# Designing a minibinder for an archaeal core-binding domain

A tryptophan, followed by two glycines and a proline, marks a loop at this otherwise largely helical site. The target is an archaeal core-binding (CB) domain-containing protein, possibly just one domain of it.

Target sequence: MAEEERKPFVEKCEAILDEFYDYLVDEKSLSERTANSHYQVIHIFNEFLARQTDVGDYSEVTKGIANTYFKQWYRRKVWGGPNIDRISITLKKFFLFLKEKKGIHNKKVLEE

Starting binder, 71 residues: MTEKEKLEARVLELAEILAKKPDAASEKGGLKSIRETFPSFSASEVFEAFLDALSKVFGKYGPLQFDKDDN

The two are predicted to dock like this:
Amino acid sequence: MAEEERKPFVEKCEAILDEFYDYLVDEKSLSERTANSHYQVIHIFNEFLARQTDVGDYSEVTKGIANTYFKQWYRRKVWGGPNIDRISITLKKFFLFLKEKKGIHNKKVLEE
Amino acid sequence: MTEKEKLEARVLELAEILAKKPDAASEKGGLKSIRETFPSFSASEVFEAFLDALSKVFGKYGPLQFDKDDN
């Protein structure tokens, strides 16, 4: 898919990610260090979705994409980053945020 | 400096800021700004440079930190 065609999705994801950071600090009272770490995991996830998949909205993310393909890709690309358990925690927080604040439902990702 | 070297320095600067500072609000959307500054590089090229920068930063400062009670 051409880079220009992905731009609206990328910009939407960037805006939502900024809201996620604020939600973690302001509503969930996480430290800025911890919220920043979750922010970086989702930043990498968003770029994975944009560059490695045809996903156009978070409701289209499947269990295979989030729990298998992203984690396999991440292990190849990001040396020294957070372990898989921390990635799963971040993804759970993010998809709960999407449900609660953005009305984007993807319960199957959360249930795995 | 070549345009590639300028890009690499800029993404490394961003990666170091994000890894070293707990408050990253002033750097939110920093890759968007970098993509706009370097229009001769594709978004994928900018992202790959950023991943390389993150790997260097994680090697230098250790992995992303989470409070021990965060679950």

All structures and binding outcomes here are computed, and none is measured in a laboratory. Each trial mutates the reference, meaning the best binder so far, and is compared with it.

## Trial 1. What does S55->A do in helix 3?

Result: The variant is predicted to bind more weakly, so the reference stays. Binder S55 hydrogen-bonds to the backbone of target W79. Alanine lacks the hydroxyl, and the model finds no reliable placement for the variant, suggesting that this bond anchors the helix.

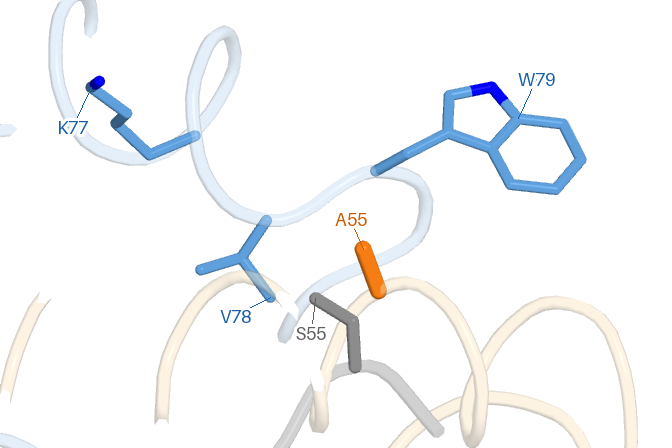
S55->A near target K77, V78 and W79, with the old side chain gray, the new one orange and target residues blue. These views use one predicted model apiece and draw its polar contacts as dashes; a bond that most other predictions lack is treated as absent in the text.

## Trial 2. How does S44->D fare in helix 3?

Result: Predicted binding is about the same, and the reference stays. Serine only grazes target E3 and R51, while aspartate forms a salt bridge with that arginine. The charge pair may barely repay the cost of shedding water.

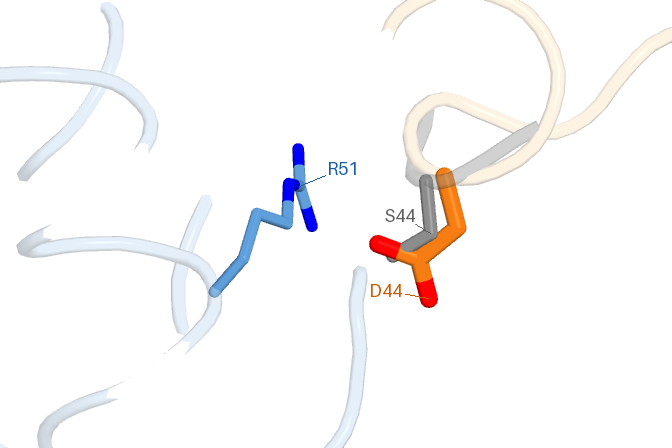
S44->D near target R51.

## Trial 3. What follows from D23->N + A24->R, entering helix 2?

Result: The pair outperforms in silico and becomes the reference. Binder D23 brushes target E32, whereas asparagine makes no lasting contact. Arginine lies against target Y21, where alanine held nothing. Less acidic repulsion and added aromatic contact could both contribute.

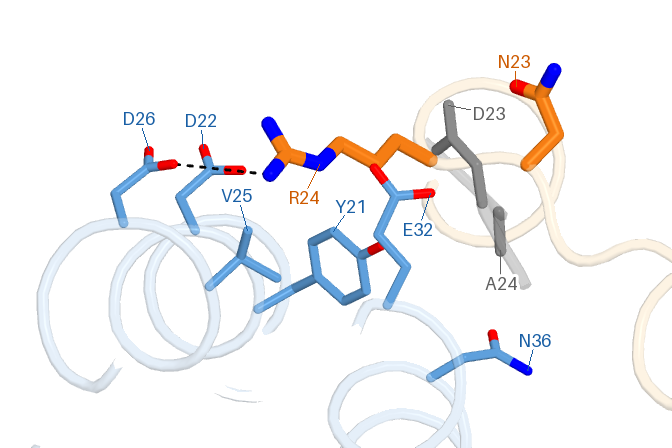
D23->N + A24->R near target Y21, D22, E32 and N36.

## Trial 4. What about A43->I + D67->E, in helix 3 and the tail?

Result: A large predicted loss leaves the reference in place. Binder A43 makes a backbone hydrogen bond to target E3. Binder D67 hydrogen-bonds to target S31 and T34 and pairs with R33. The variant cannot be placed reliably. Glutamate may be too long for that network, or isoleucine too bulky.

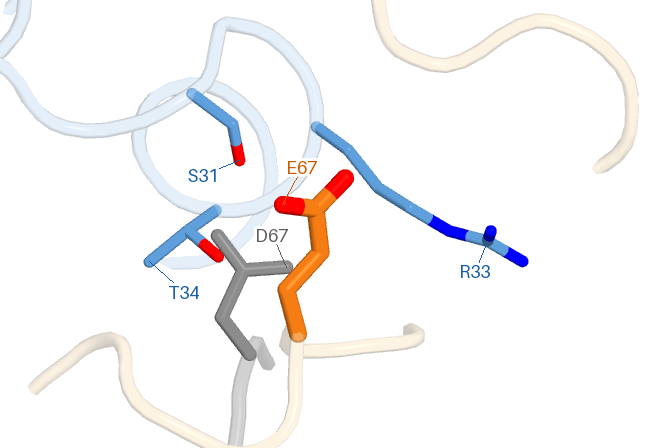
D67->E near target S31, R33 and T34.

## Trial 5. What do K28->E + P63->F do in helix 2 and the tail?

Result: The variant is predicted to bind far more weakly and is dropped. Binder K28 rests against target D18, and binder P63 skims the target's G80 to P82 loop. No dependable complex emerges. Glutamate may be repelled by the aspartate, and losing proline may loosen the tail.

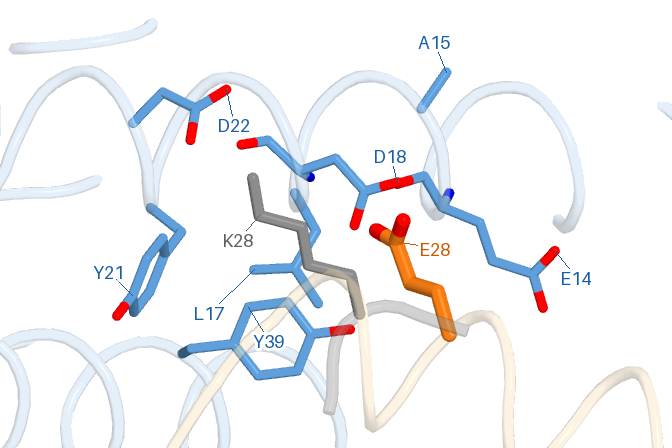
K28->E, laid onto the earlier design's pose, near target D18, Y21, D22 and Y39.

## Trial 6. How do L54->V + D67->F fare in helix 3 and the tail?

Result: They underperform heavily in silico and are dropped. Binder L54 touches target I44, and valine has less reach. Phenylalanine cannot supply the side-chain hydrogen bonds or salt bridge of binder D67. The variant's placement is uncertain, and either mutation could be responsible.

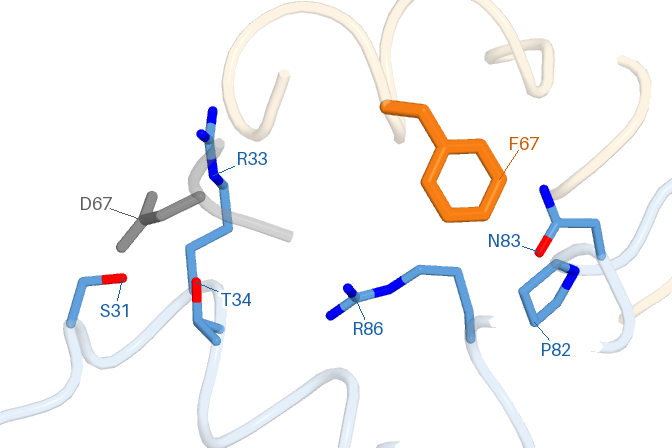
D67->F, laid onto the earlier design's pose, near target S31, R33 and T34.

## Trial 7. What does L54->M do?

Result: Predicted binding is essentially unchanged, so leucine stays. Methionine gives up the contact with target I44 and only brushes target Q40. That particular contact seems dispensable, at least when a long hydrophobic side chain remains.

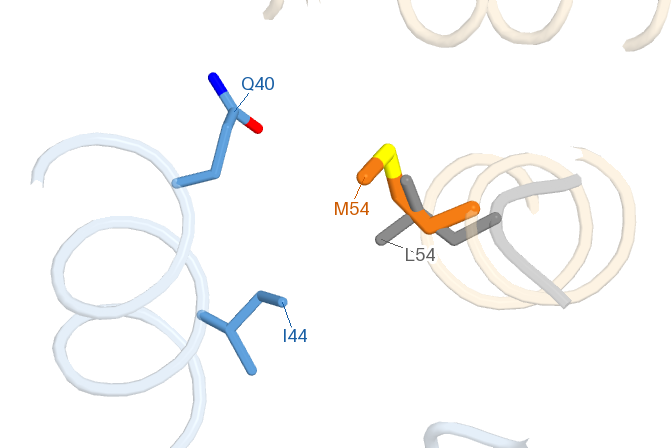
L54->M near target Q40 and I44.

## Trial 8. What comes of L18->Q + F66->W, in helix 1 and the tail?

Result: This is a predicted loss, and the reference holds. Binder position 18 trades a backbone hydrogen bond to target N36 for a hydrogen bond to Q40. Tryptophan keeps phenylalanine's contacts with target S37, H38 and R86 and adds T34.

Meanwhile, binder D67 loses a hydrogen bond to target T34, and binder D70 swaps hydrogen bonds to target H38 and R86 for bonds to S31. The larger ring may disturb the tail, though its effect is not isolated.

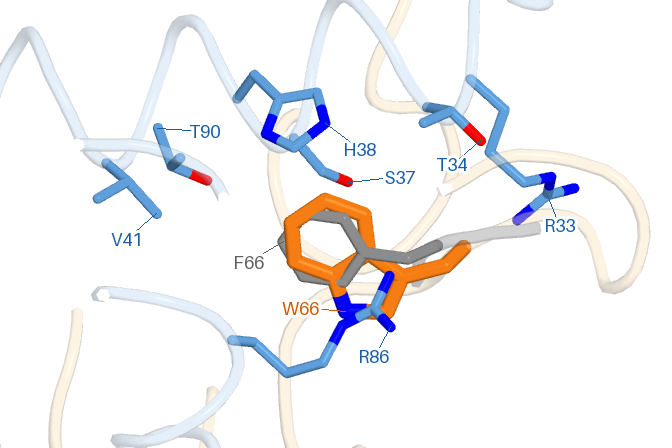
F66->W near target T34, S37, H38 and R86.

## Trial 9. How does S44->M fare?

Result: The prediction stays about level, and serine is retained. In this reference, binder S44 makes a backbone hydrogen bond to target E3, while methionine merely skims target R51 and Q52. With aspartate also neutral, the position appears tolerant.

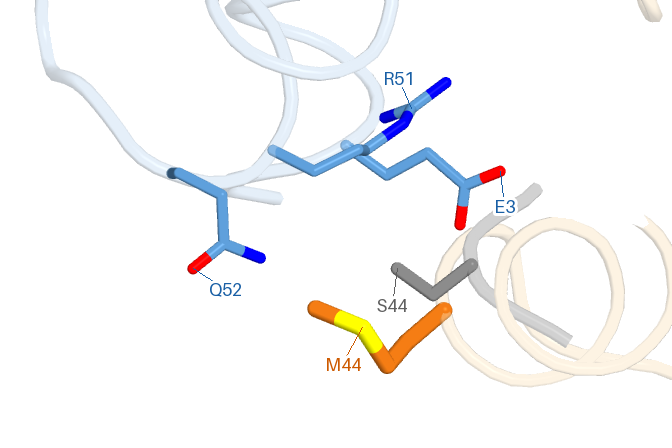
S44->M near target E3, R51 and Q52.

## Trial 10. What does F47->L do in helix 3?

Result: The variant is predicted to bind far more tightly and becomes the reference. Phenylalanine touches target I44, E47 and W73, and leucine keeps the last two while exchanging I44 for R51. Binder L18 gains a backbone hydrogen bond to target Q40. A smaller side chain may let the helices settle differently, but the contacts do not explain so large a gain.

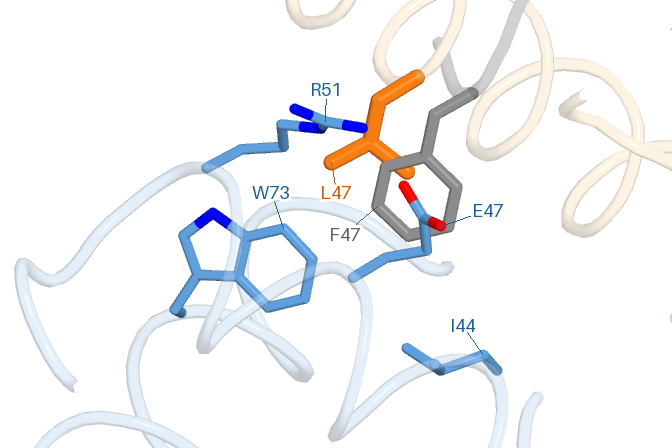
F47->L near target I44, E47, R51 and W73.

## Trial 11. What happens with L47->F + F58->Y in helix 3?

Result: A predicted gain makes this the reference. The restored phenylalanine leaves target R51 and W73 and sits against H43, I44 and E47. Tyrosine keeps the old ring's contacts with target V78, G80 and G81 and adds a hydrogen bond to Q40. Binder R24 switches its salt bridge from target D22 to D18.

This design differs from the weaker-scoring trial 3 design only by F58->Y, which isolates a benefit from tyrosine, probably through its hydroxyl. Binder L47 with Y58 remains untested.

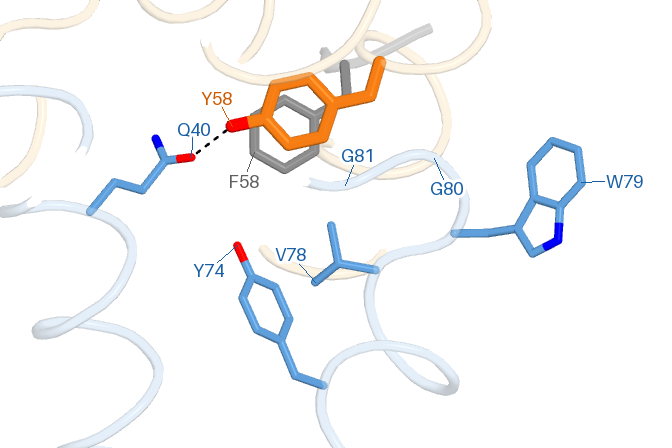
F58->Y near target Q40, V78, G80 and G81.

## Trial 12. What do L64->S + Q65->Y do in the tail?

Result: Predicted binding is far weaker, and the pair is dropped. Binder L64 nestles against target S37, Q40 and P82, but serine holds none of them. Binder Q65 touches target R33 and makes a backbone hydrogen bond to S37, whereas tyrosine only grazes R33. Binder F66 also loses its contacts, suggesting that this stretch grips as a unit.

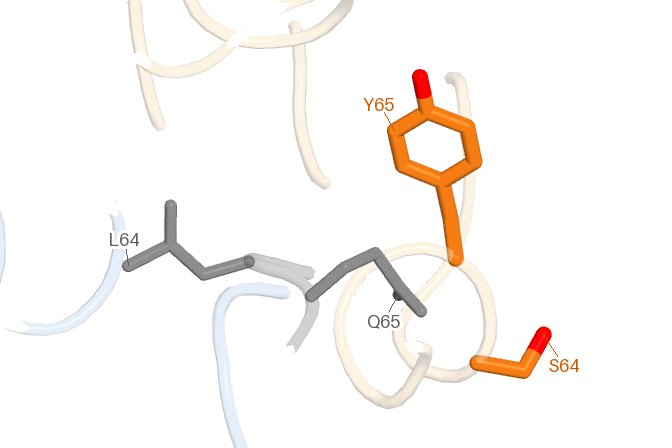
L64->S + Q65->Y, with the old binder laid onto the new pose and no target residue close enough to draw.

## Trial 13. How do E27->M + S55->A fare in helices 2 and 3?

Result: They underperform in silico, so the reference stays. Methionine still touches target Y39, Q40 and H43 but loses glutamate's hydrogen bonds to the last two. Alanine stays against target V78 and W79 but loses serine's bonds to the K77 and W79 backbone. Given trial 1, S55->A alone might account for the loss.

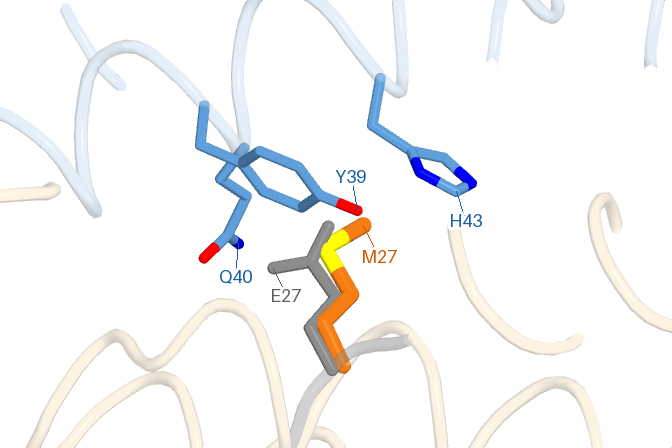
E27->M near target Y39, Q40 and H43.

## Trial 14. What does N71->Q do at the C-terminus?

Result: There is no clear predicted change, and asparagine stays. Its backbone hydrogen bond to target K93 gives way to glancing contact with target I89 and K93. The chain end is probably too mobile for that bond to matter much.

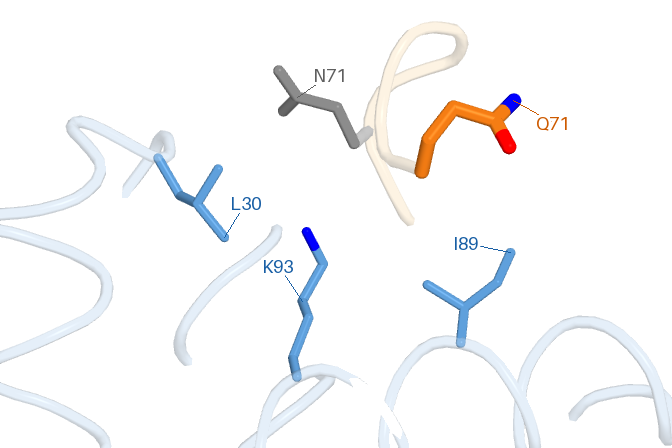
N71->Q near target L30, I89 and K93.

## Trial 15. What follows from L54->A + S55->G?

Result: The predicted loss is large, and the reference holds. Binder L54 now rests on target Q40, beside S55 and its bonds to the target backbone. Trimming both leaves no trustworthy modelled complex. Lost bulk, the missing hydroxyl and glycine's tendency to destabilize helices may all contribute.

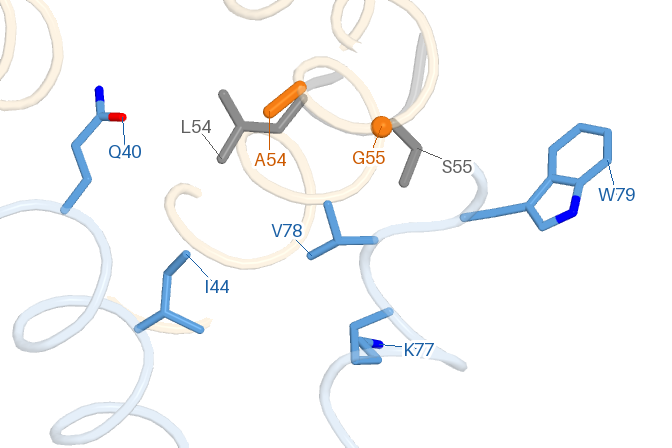
L54->A + S55->G near target Q40, I44, K77, V78 and W79.

## Trial 16. What do N23->D + R24->D do?

Result: The variant is predicted to bind far more weakly and is dropped. Binder N23 only brushes target N36, but binder R24 pairs with target D18, lies against Y21 and Y39, and makes a backbone hydrogen bond to N36. Neither aspartate keeps a stable contact. The binder shifts, and its E27 loses target Y39 and Q40. Repulsion from this acidic patch is a plausible cause.

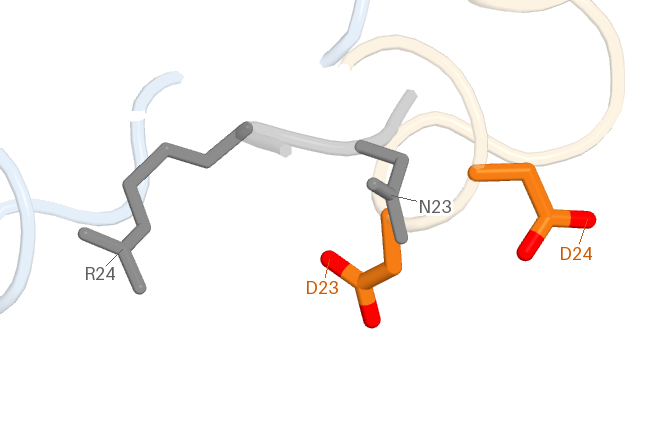
N23->D + R24->D, with the old binder laid onto the new pose and no target residue close enough to draw.

## What this target wants

The best design comes from trial 11 and carries D23->N + A24->R + F58->Y. It far outperforms the start in silico, with a confidently modelled interface.

Final binder: MTEKEKLEARVLELAEILAKKPNRASEKGGLKSIRETFPSFSASEVFEAFLDALSKVYGKYGPLQFDKDDN

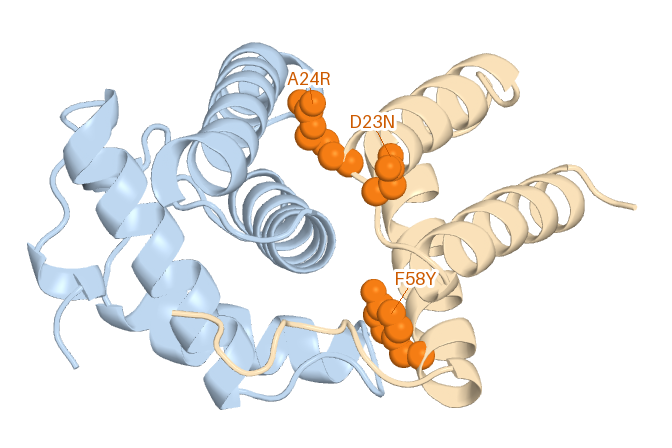
The final complex, with the target pale blue, the binder pale orange and side chains that differ from the start as orange spheres.

On binder helix 3, the predictions favor serine at 55 for the target backbone around W79, and tyrosine at 58 to cover that loop while reaching target Q40. Leucine or methionine suits binder 54. At binder 47, leucine is favored alongside F58, while phenylalanine serves in the best design. Binder 44 and 71 tolerate the substitutions tried.

Evidence elsewhere comes from paired mutations and is less certain. It favors binder R24 and K28 facing acidic target D18, and binder E27 bonding to target Q40 and H43. In the tail, it favors hydrophobic L64 and F66 beside target S37, and the short, acidic D67 for target S31, R33 and T34.

The predictions argue against acids at binder 24 or 28, removing the hydroxyl at 55, shrinking 54 or 64, and lengthening or enlarging 66 or 67.